# Editing a helical minibinder against CtsR

The site on the Eubacteriales transcriptional regulator CtsR poses a mixed chemical problem: its helices expose methionines and other nonpolar side chains, bordered by arginines and glutamates. A binder has to cover the greasy surface while accommodating the charges around it. The starting minibinder, 67 residues long, approaches with its second and third helices. All structures and binding effects here are computed, not measured.

Target sequence: MPSLVDFIEEYIKQMLQKSEVVLIRRNELAEKFDCVPSQINYVLSTRFTIDRGYVVESRRGGGGYIKILKLNAKEKDKLLEILYKTVGNEISLAGALGLVERLFDDELITFREASMIDNVIRRVTGHDKSRKGDMFRAEILKSMLMALLKGG

Starting binder: MSADRRFSSFEELARFYRELGRREGVDPELFNGFMESLEDFAAEGVDERELRKLQDVVEAFIERFAQ

Computed backbone of the complex, before any changes:
Amino acid sequence: MPSLVDFIEEYIKQMLQKSEVVLIRRNELAEKFDCVPSQINYVLSTRFTIDRGYVVESRRGGGGYIKILKLNAKEKDKLLEILYKTVGNEISLAGALGLVERLFDDELITFREASMIDNVIRRVTGHDKSRKGDMFRAEILKSMLMALLKGG
Amino acid sequence: MSADRRFSSFEELARFYRELGRREGVDPELFNGFMESLEDFAAEGVDERELRKLQDVVEAFIERFAQ
Repeated sequence: MPSLVDFIEEYIKQMLQKSEVVLIRRNELAEKFDCVPSQINYVLSTRFTIDRGYVVESRRGGGGYIKILKLNAKEKDKLLEILYKTVGNEISLAGALGLVERLFDDELITFREASMIDNVIRRVTGHDKSRKGDMFRAEILKSMLMALLKGG
Repeated sequence: MSADRRFSSFEELARFYRELGRREGVDPELFNGFMESLEDFAAEGVDERELRKLQDVVEAFIERFAQ
């Protein structure tokens, strides 16, 4: 049976069929569906994810606007390649954690995903500050990000 | 490695991939630390999509760090 979440998702998808980019205020969307803004955030974080081919920009600094776009397969592959090269062949602990925070802030990963990656990086590689440790950390981070963002 | 296997719980997933990781020669201490972090994630509950993502993460780890 369709849920409120399903109706919100379908509405946004219909807008994305008419335009490659949707720009709408969170409050306007919440008013349309007679729901709270946190329900909109739930839909965005669960139904409009990078592994499904969407990029969402809905931060505090965005003037209340939600920007949603659909990436085609080529654009998604390019984004993943850029992330892979950004991590590089070695990355410091601080660099890795900062990148994870940035990916969460940009809504490319969820808070739970960011927390999981943070825990792995700290627990498995956190004590090794050597260059060899930085290379190992980069490999783990790349493996996790590609798996989480590539999708099926 | 890219098996189309489904699991009904993280515990079932973890049991399968701990055996697979051992068979593929992944360092036991490294793999256990990795799997414990995923267990902490799963402890709050996981839905089917999250479980599939965790499966992909574990498979990627094993593929990369197998001997």

Each design is compared with its parent, the best design so far. Edits are always in the binder, and residues numbered above 100 are always the target's.

## E36Q and R49E

With E36->Q and R49->E, the design ranks far lower. On helix 3, binder R49 pairs with target D51 and rests against target R52, whereas glutamate finds no lasting partner. Q36, on helix 2, leans more on target R123, and binder F34 loses target M144. The charge reversal is a plausible cause, but it is not tested alone.

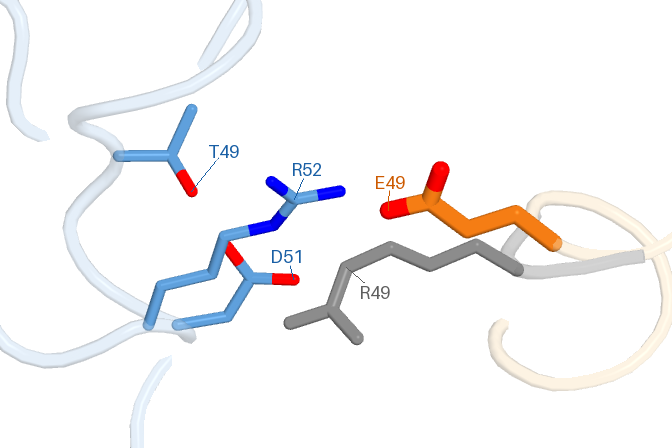
R49->E near target T49, D51 and R52, with the old side chain gray, the new one orange and target residues blue. Only one of the repeated predictions is pictured each time, with dashes for its possible hydrogen bonds; the text goes by what most predictions agree on, which may be fewer bonds.

## G33R and D56L

G33->R with D56->L is predicted to be advantageous, and both edits carry forward. On helix 3, the aspartate only grazes target A147, while leucine lies against G151 and G152 at the target's C-terminus, probably a cheaper surface to shield from water. R33, on helix 2, brushes target R123 and V124 just as glycine does.

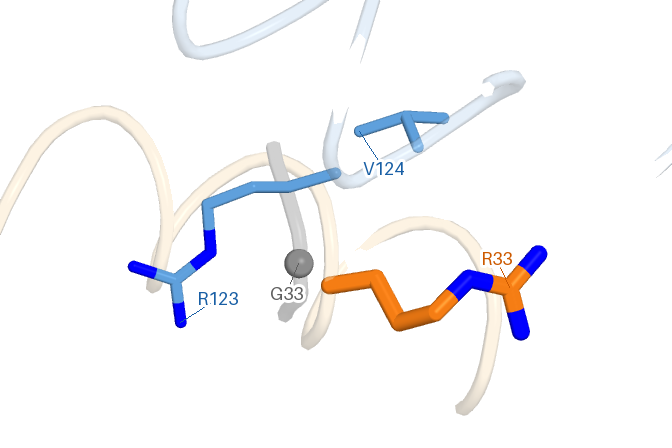
G33->R beside target R123 and V124.

## F34Y and E50D

The calculation favors F34->Y with E50->D, making this the new parent. Both keep their partners: the helix 2 ring sits on target V120, and the shorter helix 3 acid still pairs with target R112. Elsewhere, binder R33 gains a hydrogen bond to the V124 backbone, while binder E44 loses its salt bridge to R112. These exchanges do not clearly explain the gain.

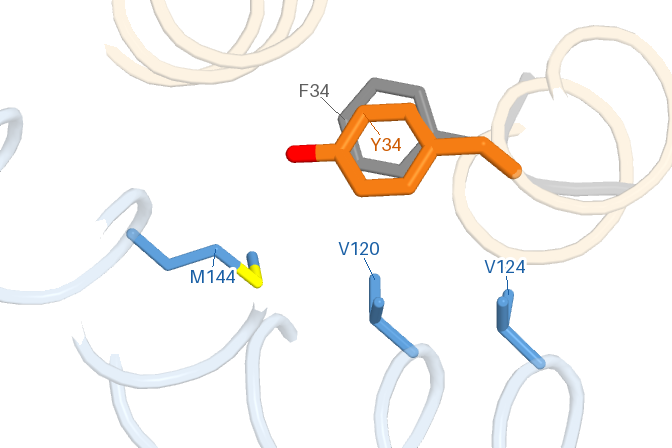
F34->Y among target V120, V124 and M144.

## D40Q, K53I, L56A and R64A

Together, D40->Q, K53->I, L56->A and R64->A are predicted to destabilize the complex severely. Salt bridges from binder D40, K53 and R64 to target R123, E113 and E139, respectively, disappear, and A56 touches target S143 instead of G151. I53 meets target M116, M144 and L148, but this nonpolar contact apparently cannot offset the losses.

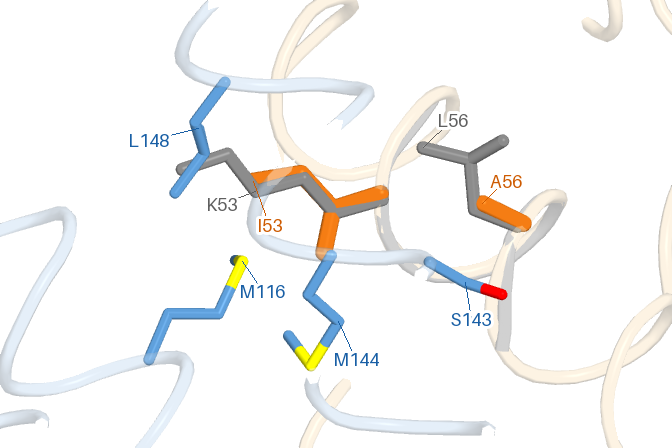
K53->I and L56->A near target M116, S143, M144 and L148, with the parent overlaid on the new pose.

## Y34R and K53N

The design carrying Y34->R and K53->N underperforms badly in silico. It has no reliable placement on the target, so its contacts are unknown. In the parent, Y34 covers target V120 and K53 pairs with target E113. Bringing a charge up to the valine may be costly.

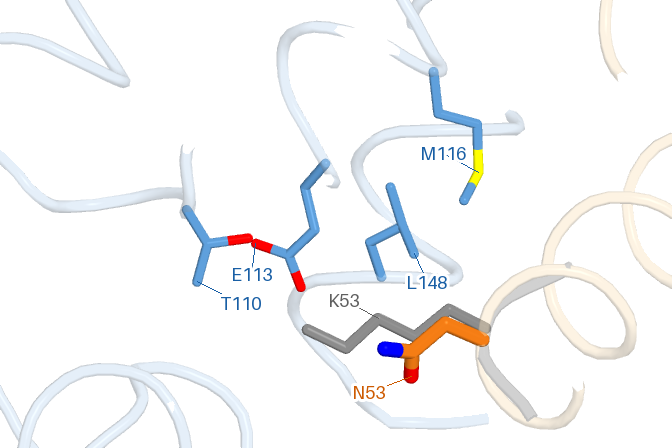
K53->N, superposed on the parent's pose, with target T110, E113, M116 and L148.

## Y34M and V57Y

Y34->M plus V57->Y is strongly disfavored. Methionine gives up target V120 and only skims V124. On helix 3, V57 nestles among target M116, M144 and L148, while tyrosine contacts S143 and M144, suggesting that the ring is too large for the valine's place. Binder K53 also loses L148.

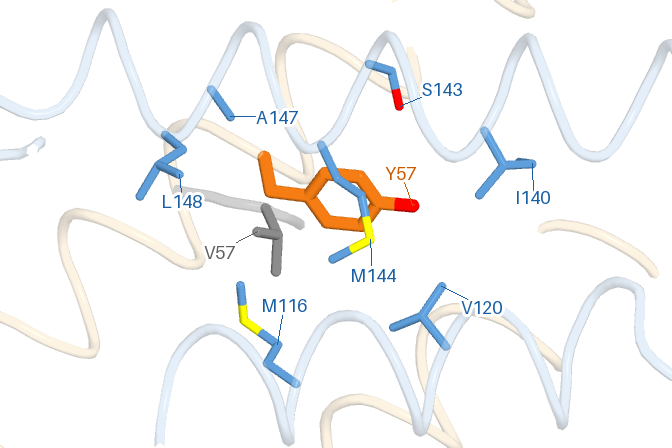
V57->Y amid target M116, S143, M144 and L148.

## Y34F and L51I

Y34->F and L51->I are predicted to be tolerated, with no real gain, so the parent stays. Phenylalanine still covers target V120, and position 51 has no stable target partner either way. Neither the tyrosine hydroxyl nor binder R33's hydrogen bond to V124, lost here, seems essential.

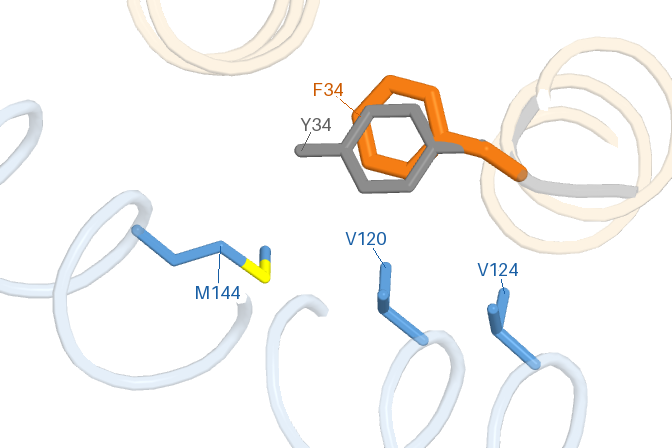
Y34->F beside target V120, V124 and M144.

## L30A, A60M, F61M and R64Y

Combining L30->A, A60->M, F61->M and R64->Y is predicted to be highly damaging. The model cannot place this binder with confidence. In the parent, L30 and F61 cover target F136 and I140, R64 pairs with target E139, and A60 lies near S143 and A147. Lost packing, lost charge or added bulk could each contribute.

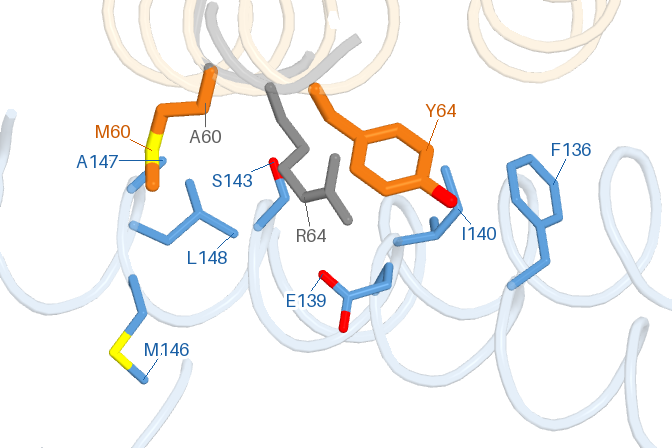
R64->Y and A60->M, superposed on the parent's pose, near target F136, E139, S143 and A147.

## Y34K and F41V

Y34->K with F41->V ranks far below the parent, and no trustworthy pose emerges. The parent's F41, on helix 2, spreads across target R112, S115 and M116, a span that valine probably cannot match. Lysine would also bring a charge toward nonpolar V120.

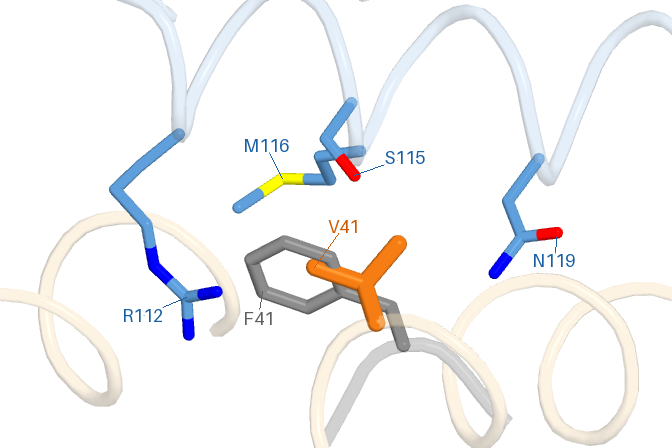
F41->V, superposed on the parent's pose, with target R112, S115, M116 and N119.

## E36D, S37G, E48L and R64K

The set E36->D, S37->G, E48->L and R64->K outperforms the parent in silico and replaces it. K64, on helix 3, keeps the salt bridge to target E139 and adds one to target E57. G37 makes less contact than serine, yet binder D36, Y34, L38 and D40 gain target R123, V124, M116 and N119, respectively. Glycine may let helix 2 settle closer, although no edit can be credited alone. L48 does not engage the target.

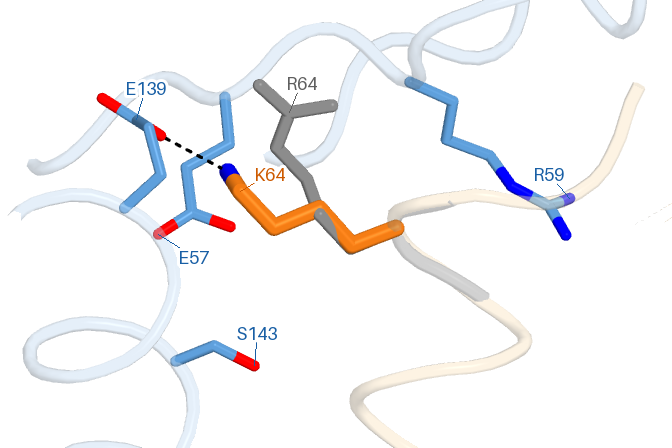
R64->K near target E57, R59, E139 and S143, with the parent overlaid on the new pose.

## K53H and F65Y

K53->H and F65->Y leave the ranking essentially unchanged and are not kept. Histidine still lies against target E113 and L148, without the salt bridge. At the end of helix 3, Y65 retains target F136 and I140 and hydrogen-bonds to E139, which loses its pairing with binder K64. The gains and losses may cancel.

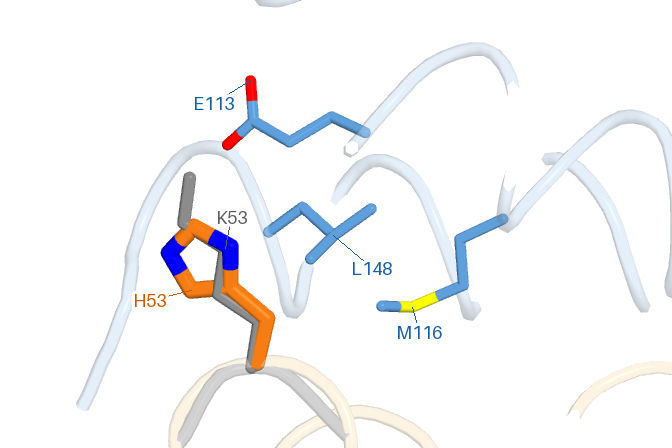
K53->H near target E113, M116 and L148, with the parent overlaid on the new pose.

## D36E and L54H

The calculation disfavors D36->E with L54->H. Either acid rests on target R123, and histidine, on helix 3, still meets target M116. A polar ring probably suits that methionine less well than leucine does. Binder D40 and F41 also lose their packing against N119, and the binder's G45 backbone releases R112.

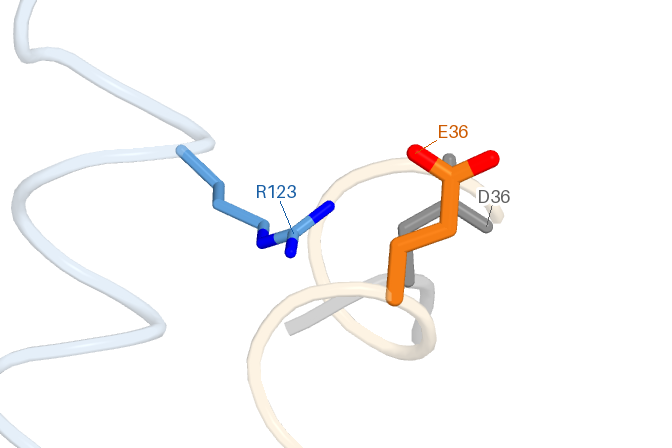
D36->E beside target R123, with the parent overlaid on the new pose.

## R33S, L38Y, G45H and E63L

R33->S, L38->Y, G45->H and E63->L together rank much lower. Y38 reaches target M144 as well as M116 and V120, but its bulk may displace helix 2, since binder D40 loses R123 and Y34 loses V124. S33 scarcely reaches V124, and L63 trades a salt bridge with target K67 for contact with target L23 and Y65. In the loop, H45 preserves the backbone hydrogen bond to R112.

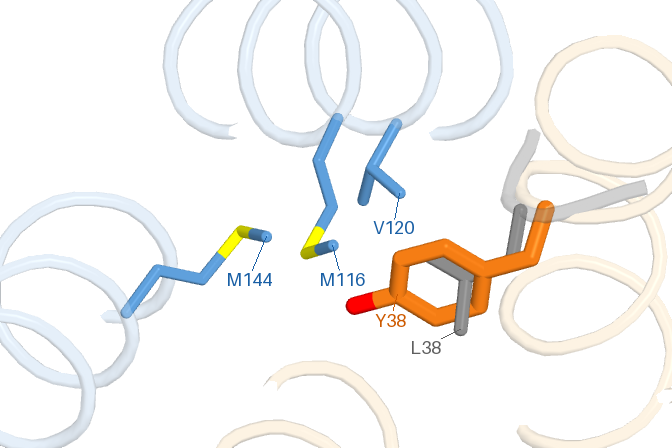
L38->Y with target M116, V120 and M144.

## D50Y and E63W

D50->Y with E63->W is predicted to destabilize the complex. On helix 3, tryptophan spreads over target L23, S58, R59, I66 and K67, while Y50 rests on target R112. The replaced acids form salt bridges with target K67 and R112, so broader contact apparently does not repay the lost charge pairing.

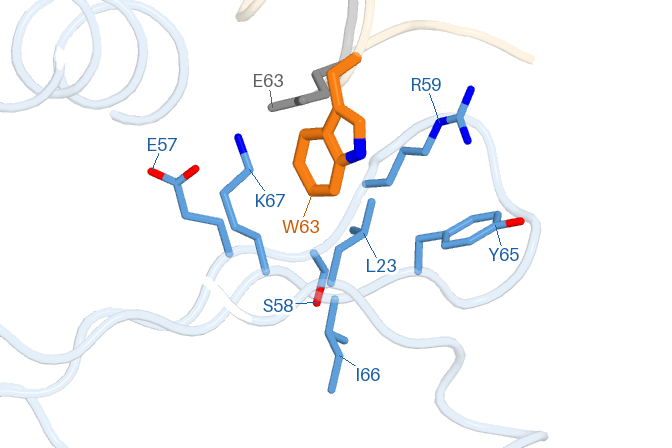
E63->W near target L23, S58, R59, I66 and K67.

## R33K, Y34F, D36S and D50M

With R33->K, Y34->F, D36->S and D50->M, the design underperforms in silico. K33 and S36 keep their partners, target V124 and R123. F34 holds only V120, where the parent's tyrosine also reaches V124, I140 and M144, and M50 cannot form the salt bridge to target R112. Either loss could account for the drop.

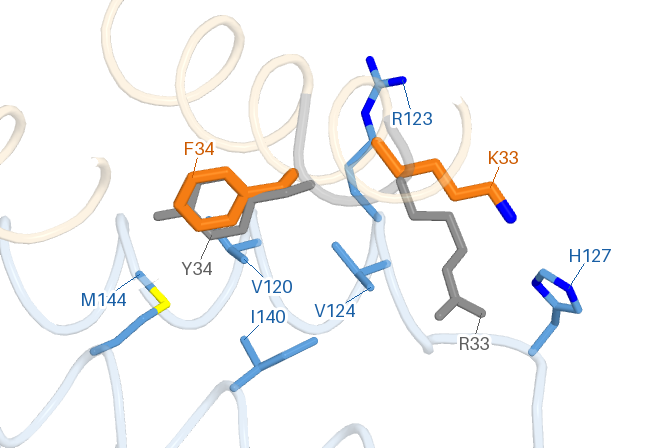
Y34->F and R33->K near target V120, R123, V124, I140 and M144.

## L30A and F41N

L30->A and F41->N, both on helix 2, are predicted to be very damaging. Alanine still touches target F136, though it has less surface to offer. N41 keeps target S115 and M116 and makes a backbone hydrogen bond to R112, but lacks the ring's packing against R112 and N119. Reduced nonpolar burial is a likely reason.

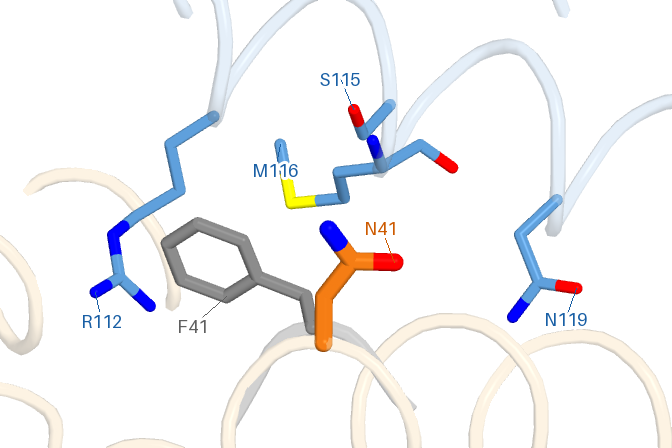
F41->N near target R112, S115, M116 and N119, with the parent overlaid on the new pose.

## K53N, E63Q, A66K and Q67L

K53->N, E63->Q, A66->K and Q67->L rank about level with the parent, which is retained. N53 hydrogen-bonds to target E113 and still touches L148. This tolerance points to Y34->R as the likelier problem when it accompanies K53->N. Q63 loses the salt bridge to target K67, L67 loses the backbone hydrogen bond to target G63, and position 66 remains free, so the binder's C-terminal contacts seem dispensable.

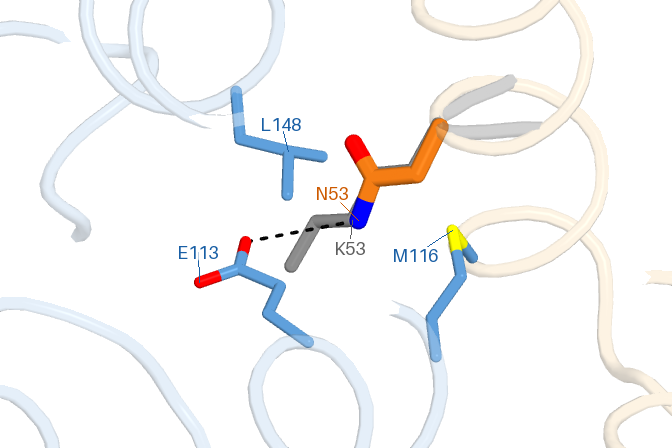
K53->N near target E113, M116 and L148, with the parent overlaid on the new pose.

## A66S and Q67N

The calculation is indifferent to A66->S with Q67->N, and neither is adopted. Both tail residues hydrogen-bond to target R59, S66 through its backbone, while the bond to target G63 is lost. These polar contacts appear interchangeable.

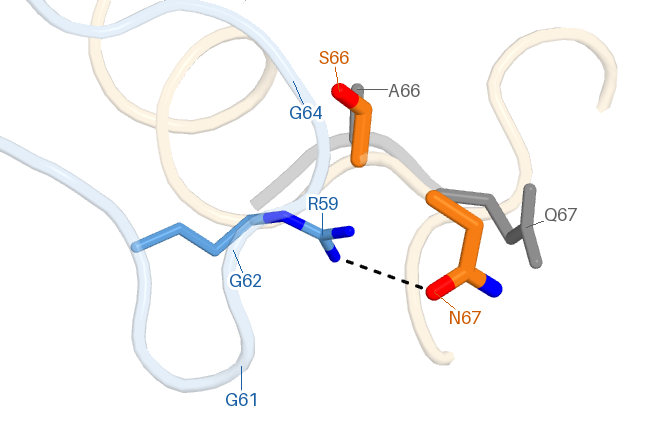
Q67->N and A66->S near target R59, G61, G62 and G64.

## The accumulated edits

The best design comes from the E36->D, S37->G, E48->L and R64->K step and inherits G33->R, D56->L, F34->Y and E50->D. It ranks far higher than the start, and its interface is predicted with confidence.

Final binder: MSADRRFSSFEELARFYRELGRREGVDPELFNRYMDGLEDFAAEGVDLRDLRKLQLVVEAFIEKFAQ

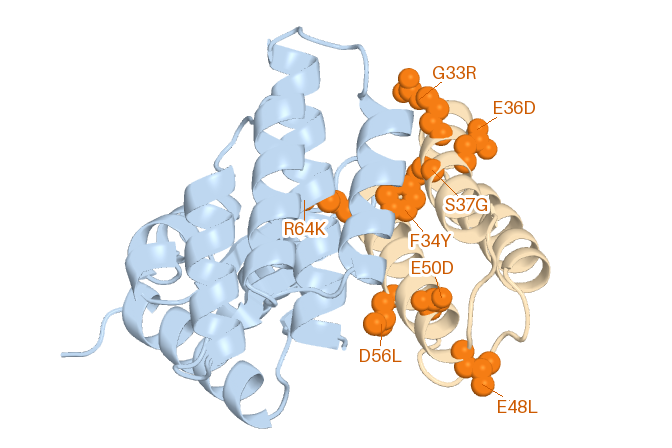
The final complex, with the target pale blue, the binder pale orange and side chains that differ from the start as orange spheres.

## What CtsR wants from a binder

Every design combines edits, so preferences at single positions are inferences. The predictions favor a fitted nonpolar center: an aromatic ring at binder position 34 over target V120, phenylalanine at 41 across R112 and M116, and aliphatic residues at 38, 54 and 57 around M116. Binder L30, F61 and F65 extend this cover to target F136 and I140. Glycine at 37 and leucine at 56 both belong to favored designs.

At the rim, the predictions favor acids at binder positions 40 and 50, facing target R123 and R112, and a basic residue at 64 near target E57 and E139. Positions 53 and 63 accept some other polar residues, and the tail is permissive.

The calculation argues against charge at 34, smaller side chains at 30 and 41, polar rings at 38, 54 or 57, and trading rim salt bridges for nonpolar contact.